# Designing a nanobody against a Roseobacteraceae glyoxalase superfamily protein

The target is a Glyoxalase/Bleomycin resistance protein/Dioxygenase superfamily protein from Roseobacteraceae.

Target sequence: MSLSHLSLLAILVPDYDAGIAFFCDMLGFDLLENTDMGAGKRWVRVAPKGAQTEFLLARAVGDQAQAIGAQGGGRVWLFLRSDDFDADYTALKAKGVHFEESPRDEPYCKVVVFRDPFGNRWDLLGPAKL

Starting nanobody and first baseline, numbered sequentially: AVQLQASGGGFVQPGGSLRLSCAASGFPVILFVMGWFRQAPGKEREFVSAINNINGKTYYADSVKGRFTISRDNSKNTVYLQMNSLRAEDTATYYCARLKTMVGGNILSESEYAVWGQGTQVTVSS

Predicted complex (target, then binder):
Amino acid sequence: MSLSHLSLLAILVPDYDAGIAFFCDMLGFDLLENTDMGAGKRWVRVAPKGAQTEFLLARAVGDQAQAIGAQGGGRVWLFLRSDDFDADYTALKAKGVHFEESPRDEPYCKVVVFRDPFGNRWDLLGPAKL
Amino acid sequence: AVQLQASGGGFVQPGGSLRLSCAASGFPVILFVMGWFRQAPGKEREFVSAINNINGKTYYADSVKGRFTISRDNSKNTVYLQMNSLRAEDTATYYCARLKTMVGGNILSESEYAVWGQGTQVTVSS
């Protein structure tokens, strides 16, 4: 087998610029590409610096609108590692990110669930413990 | 710093129009519910209008419905309130505000808003 890595995961958004604002302005990801493909379609890639796997921001059209925020079926399906959990939690909360709970200090790492403005549920994960 | 700056108030005759602006800095308005409230002297601050910038949905108090229009310009990070057919009872200090979090709550309640602009005075008088 010569499969190497997951290249892109598509996140449905209602608006490309709302997606860019959240991932880049709020989460601090890099905007890697924002190419006009015509007919209202754009190729928008975002990722944390140095990440191997990227997000494709895909504007939902037609029936896809019902899937915005529902790609995980109501479960946490997005997992974001932080190198400094307390600092990142405090900064994101100050920016208006909605946290569904107070942080938990689990045996494996610190964790807290947040909801993005599109309705997806995320784990923010601190550094792995031992 | 997170700030809101309301402007565009003034004196106008009944039946006239004004356009209020709310310029945001330190956060992108496209991710939040933005609202307008007003307070007349001796009265409680009351809800006027709100916009959820992600889905474009707009909300209006019954007293302004059909006369006021909330809108946005995301390239300027600004929300507007177009006020038409103004009446003496619209005289108040108008405040813009941002909802506490990106996930909405009761958008009619001022307690759900965390970031407030300085007021701008609207006076409707003959």

All structures and binding outcomes here are computed predictions, not experimental findings.

## Design 1: P28R, I30H, T101L

Does the nanobody bind better after P28R, I30H and T101L?

Prediction: No, far worse. In the baseline, binder P28 rests on target A21 and M26, I30 on target D17 and A18, and T101 on target H98. The variant has no reliable modelled pose, so contacts cannot explain the loss.

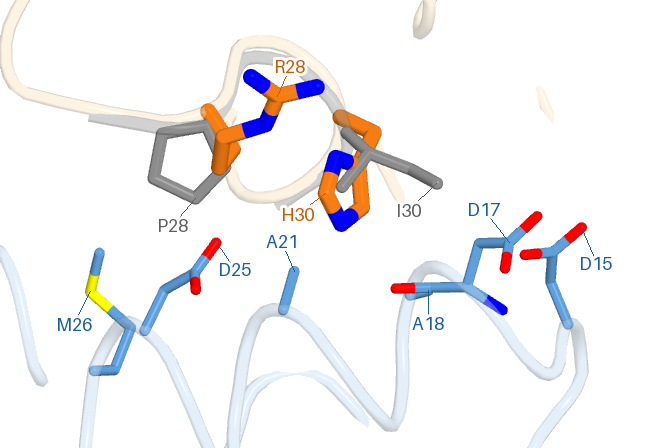
I30H and P28R overlaid on the baseline pose near target D15, D17, A18, A21, D25 and M26, with old side chains gray, new ones orange and target residues blue. Only one of the repeated predictions is pictured each time, with dashes for its possible hydrogen bonds; the text follows the consensus of the predictions, so the two can differ.

## Design 2: N53R, M102I, V103I

Would you expect N53R, M102I and V103I to loosen the binder's hold?

Prediction: No, they tighten it, and this becomes the baseline. In CDR2, N53 has no steady partner, whereas the longer R53 hydrogen-bonds to the backbone of target P117. In CDR3, I102 trades target M26 for D116 and keeps a backbone hydrogen bond with target G96, while I103 retains target H98 but leaves R115. The new bond plausibly helps, though this design does not isolate it.

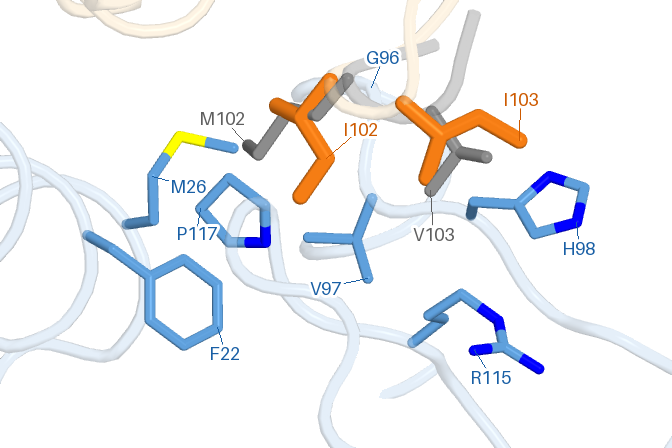
M102I and V103I near target F22, M26, G96, H98 and P117.

## Design 3: F32T, I103D

How should the F32T, I103D variant rank against the baseline?

Prediction: Far below it. Binder F32 lies against target M26 and G96, contacts the smaller threonine loses. D103 adds a hydrogen bond to target H98, but binder I102 shifts away from target F22 and D116. Losing the ring may outweigh the added bond.

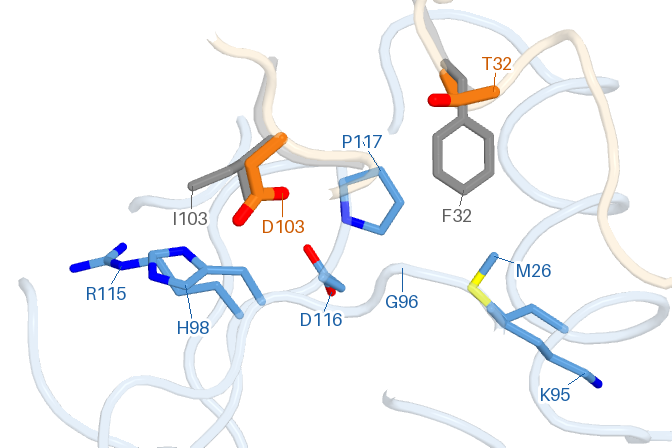
I103D and F32T near target M26, G96 and H98.

## Design 4: L31I, R98G, I103T

Are L31I, R98G and I103T harmful or helpful?

Prediction: Very harmful, apparently. In the baseline, binder L31 nestles among target A18, A21, F22, M26 and P117, R98 hydrogen-bonds to the backbone of target K95, and I103 touches target H98. The variant cannot be placed with confidence, and no single mutation can be blamed.

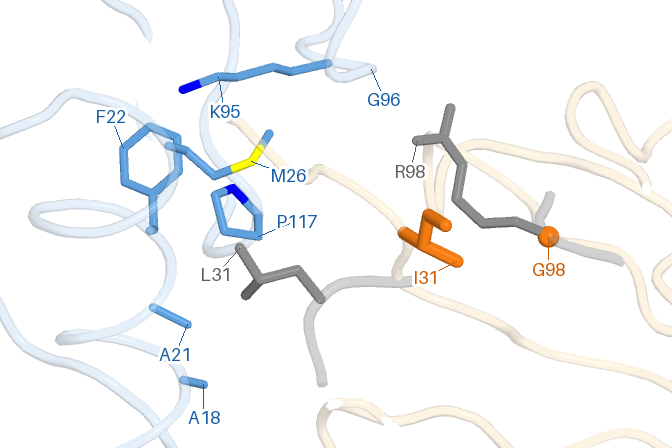
L31I and R98G overlaid on the baseline pose near target A18, F22, M26 and K95.

## Design 5: R53G

Does R53G make a better, worse or equivalent binder?

Prediction: A far worse binder. Without a side chain, glycine loses the hydrogen bond to target P117. Binder I54 also leaves target A18 and F118, and binder P28 leaves target M26, suggesting that the arginine steadies the wider interface.

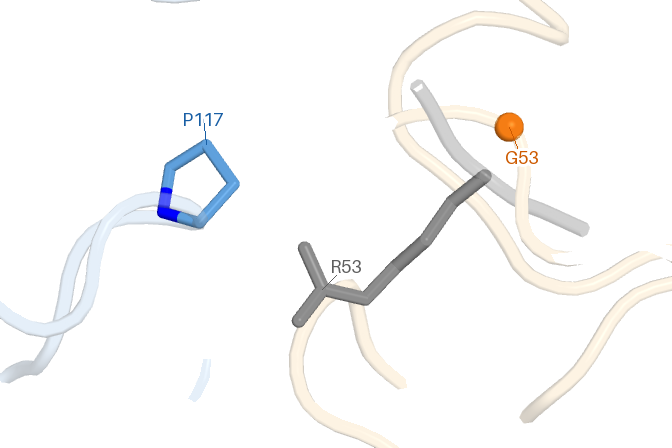
R53G beside target P117.

## Design 6: R98D

In your opinion, does R98D push affinity up or down?

Prediction: Sharply down, with no dependable pose. Binder R98 donates a hydrogen bond to the backbone of target K95. The short, negative aspartate cannot do that, which probably contributes to the loss.

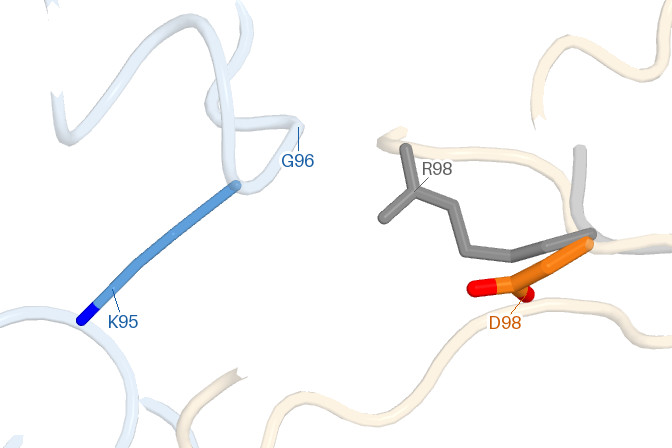
R98D overlaid on the baseline pose near target K95 and G96.

## Design 7: K100A

Is binding better after K100A, or not?

Prediction: Better, yes, and A100 joins the baseline. Both lysine and alanine only graze target G96, so the contacts do not explain the gain.

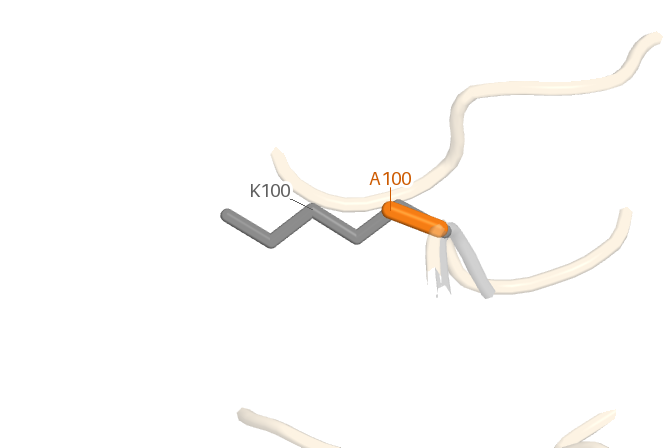
K100A, with no target residue close enough to draw.

## Design 8: V33S, I102T

Would you expect V33S and I102T to weaken the binder's grip?

Prediction: No, they strengthen it, and both enter the baseline. Binder position 33 has no steady target contact either way. The smaller, more polar T102 gives up target F22, V97 and D116, keeping P117 and the backbone bond with G96. Extensive hydrophobic packing seems unnecessary here, but the contacts do not reveal why the pair helps.

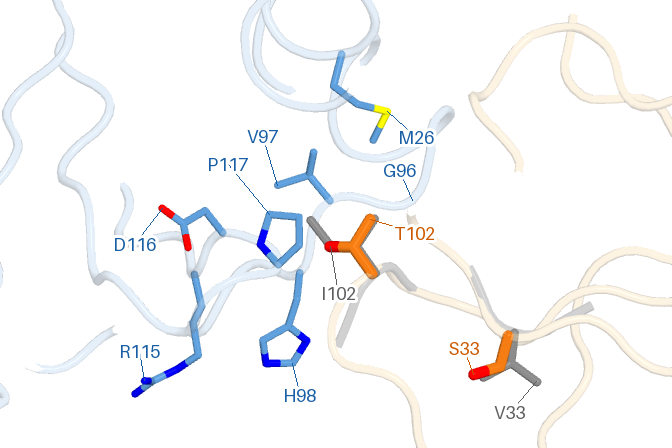
I102T and V33S near target G96, V97, D116 and P117.

## Design 9: L31F, F32Y, I54S

Where does the L31F, F32Y, I54S variant rank against the baseline?

Prediction: Far below it, without a trustworthy pose. Binder L31 and F32 both meet target M26 in the baseline, while I54 covers target P14, A18 and F118. Crowding in CDR1 or lost hydrophobic contact in CDR2 could be responsible.

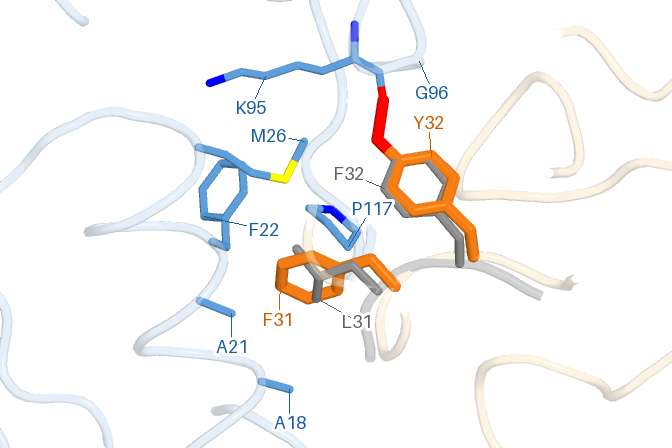
L31F and F32Y near target A18, F22, M26 and G96.

## Design 10: P28T, R53G, T102M

Do P28T, R53G and T102M harm or help?

Prediction: They do great harm, apparently. Binder T28 keeps target A21 but loses D25 and M26, and the hydrogen bonds to target P117 and K95 both disappear. M102 gains packing against target F22, M26 and V97, seemingly too little to compensate.

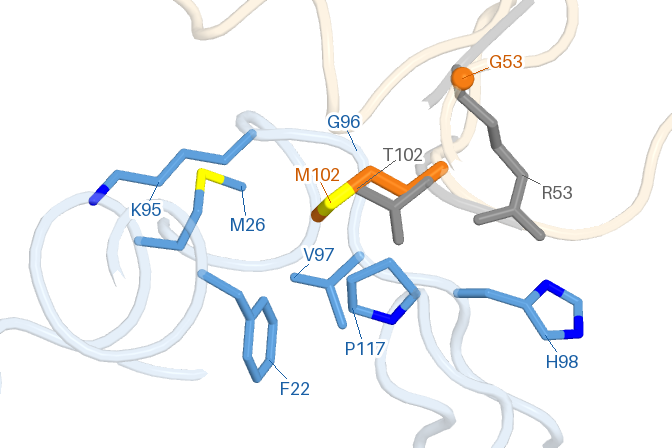
T102M and R53G near target F22, M26, V97 and P117.

## Design 11: A100K, I103V, I107V

Is the binder better, worse or equivalent with A100K, I103V and I107V?

Prediction: About equivalent, so the baseline stays. Binder position 100 still skims target G96, V103 keeps target H98 and R115, and binder position 107 has no steady partner. Since K100A alone helps, the other mutations may offset its reversal, though the contacts do not show how.

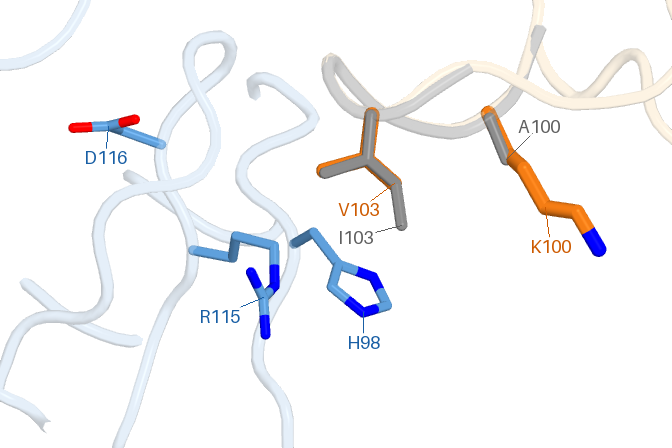
I103V and A100K near target H98, R115 and D116.

## Design 12: L99E, T102I

Which way do you think L99E and T102I move affinity?

Prediction: Down. Binder I102 regains target F22, V97 and D116, while neither L99 nor E99 steadily touches the target. The cost could come from the new charge or from replacing threonine; the contacts leave this open.

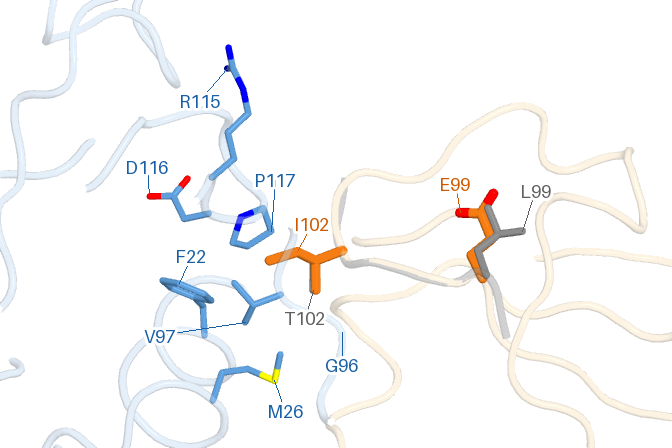
T102I and L99E near target F22, V97, D116 and P117.

## Design 13: F32P

Does binding improve after F32P?

Prediction: No, it is far worse, and the pose becomes uncertain. Proline removes the ring that sits against target M26 and G96 and restricts the binder's backbone, either of which could unsettle CDR1.

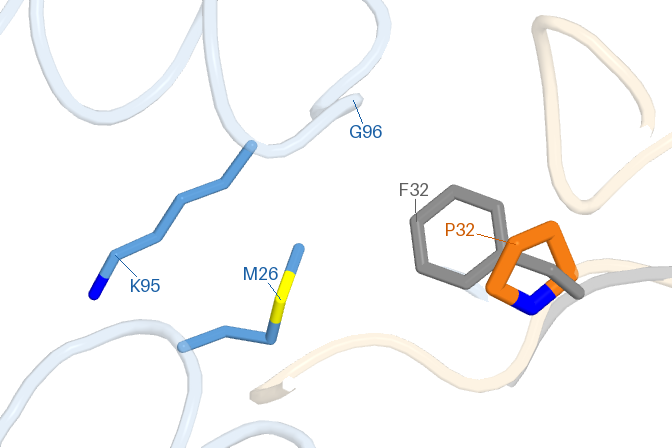
F32P overlaid on the baseline pose near target M26, K95 and G96.

## Design 14: R53N, T102M, I103V

Would you expect R53N, T102M and I103V to loosen the hold?

Prediction: Yes, greatly. Binder N53 loses the bond to target P117, V103 leaves target R115, and binder P28 and L31 lose target D25 and P117, respectively. M102 packs more broadly than threonine, which again seems no substitute for the arginine.

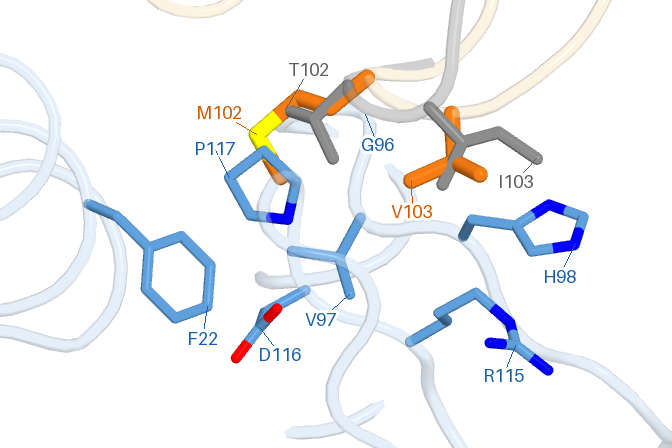
T102M and I103V near target F22, H98, R115 and P117.

## Design 15: F32Y, I103Y

How does the F32Y, I103Y variant compare with the baseline?

Prediction: It ranks below it. Binder Y32 leaves target G96 and hydrogen-bonds to the backbone of target K95, while Y103 bonds to target R115 and reaches G119. However, binder R98 loses its own bond to target K95, and binder P28 leaves target D25 and M26. The new contacts may displace more useful ones.

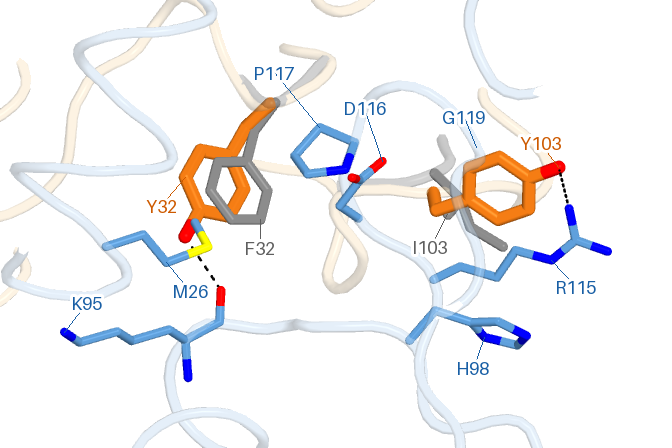
I103Y and F32Y near target M26, K95, R115 and G119.

## Design 16: F32H, R98D

Is the combination of F32H and R98D harmful or helpful?

Prediction: Very harmful, apparently, and no convincing pose emerges. Histidine puts a more polar ring where binder F32 meets target M26, and aspartate removes the donor to target K95. R98D is already damaging alone, so histidine's share is unknown.

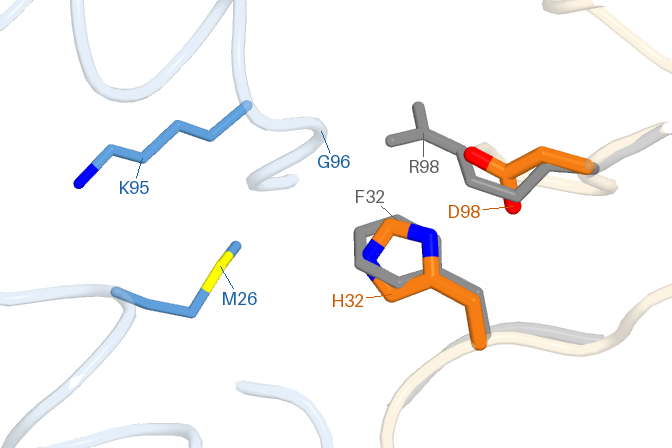
F32H and R98D overlaid on the baseline pose near target M26, K95 and G96.

## Design 17: R53G, A100P, T102I

Do R53G, A100P and T102I give a better, worse or equivalent binder?

Prediction: A far worse binder. Binder P100, like alanine, only brushes target G96, and I102 adds target F22 and D116. G53 loses the bond to target P117, and binder I54 slips from target P14, A18 and F118 onto P117, resembling the damage from R53G alone.

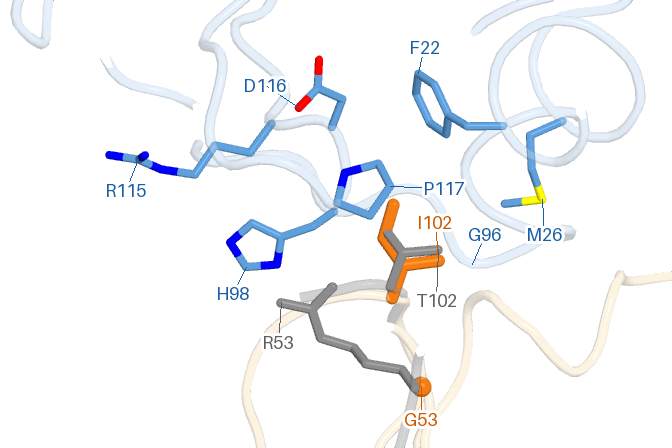
T102I and R53G near target F22, G96, D116 and P117.

## What this target wants

Design 8 is the best overall, with far better predicted binding than the start. It carries V33S, N53R, K100A, M102T and V103I.

Final sequence: AVQLQASGGGFVQPGGSLRLSCAASGFPVILFSMGWFRQAPGKEREFVSAINRINGKTYYADSVKGRFTISRDNSKNTVYLQMNSLRAEDTATYYCARLATTIGGNILSESEYAVWGQGTQVTVSS

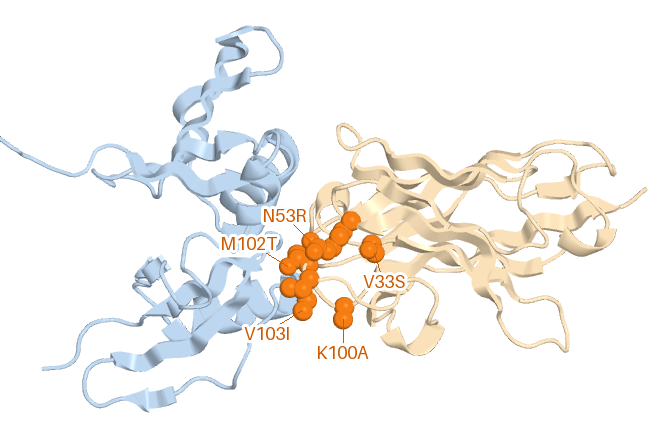
The final complex, with the target pale blue, the binder pale orange and side chains that differ from the start as orange spheres.

The predictions favor long hydrogen-bond donors that reach the target's backbone: binder R53 to target P117, and binder R98 to target K95. They also favor a nonpolar CDR1 face, with P28, I30, L31 and F32 against the target's helical residues between D17 and M26, and binder I54 against target P14, A18 and F118. Among these nonpolar positions, only F32 is tested alone.

In CDR3, they favor alanine at 100 and isoleucine or perhaps valine at 103, against target H98 and R115. Binder T102, favored together with S33, keeps the backbone bond to target G96 with little bulk.

The predictions argue against replacing either arginine, removing the F32 ring, or adding packing and hydrogen bonds at the expense of these anchors.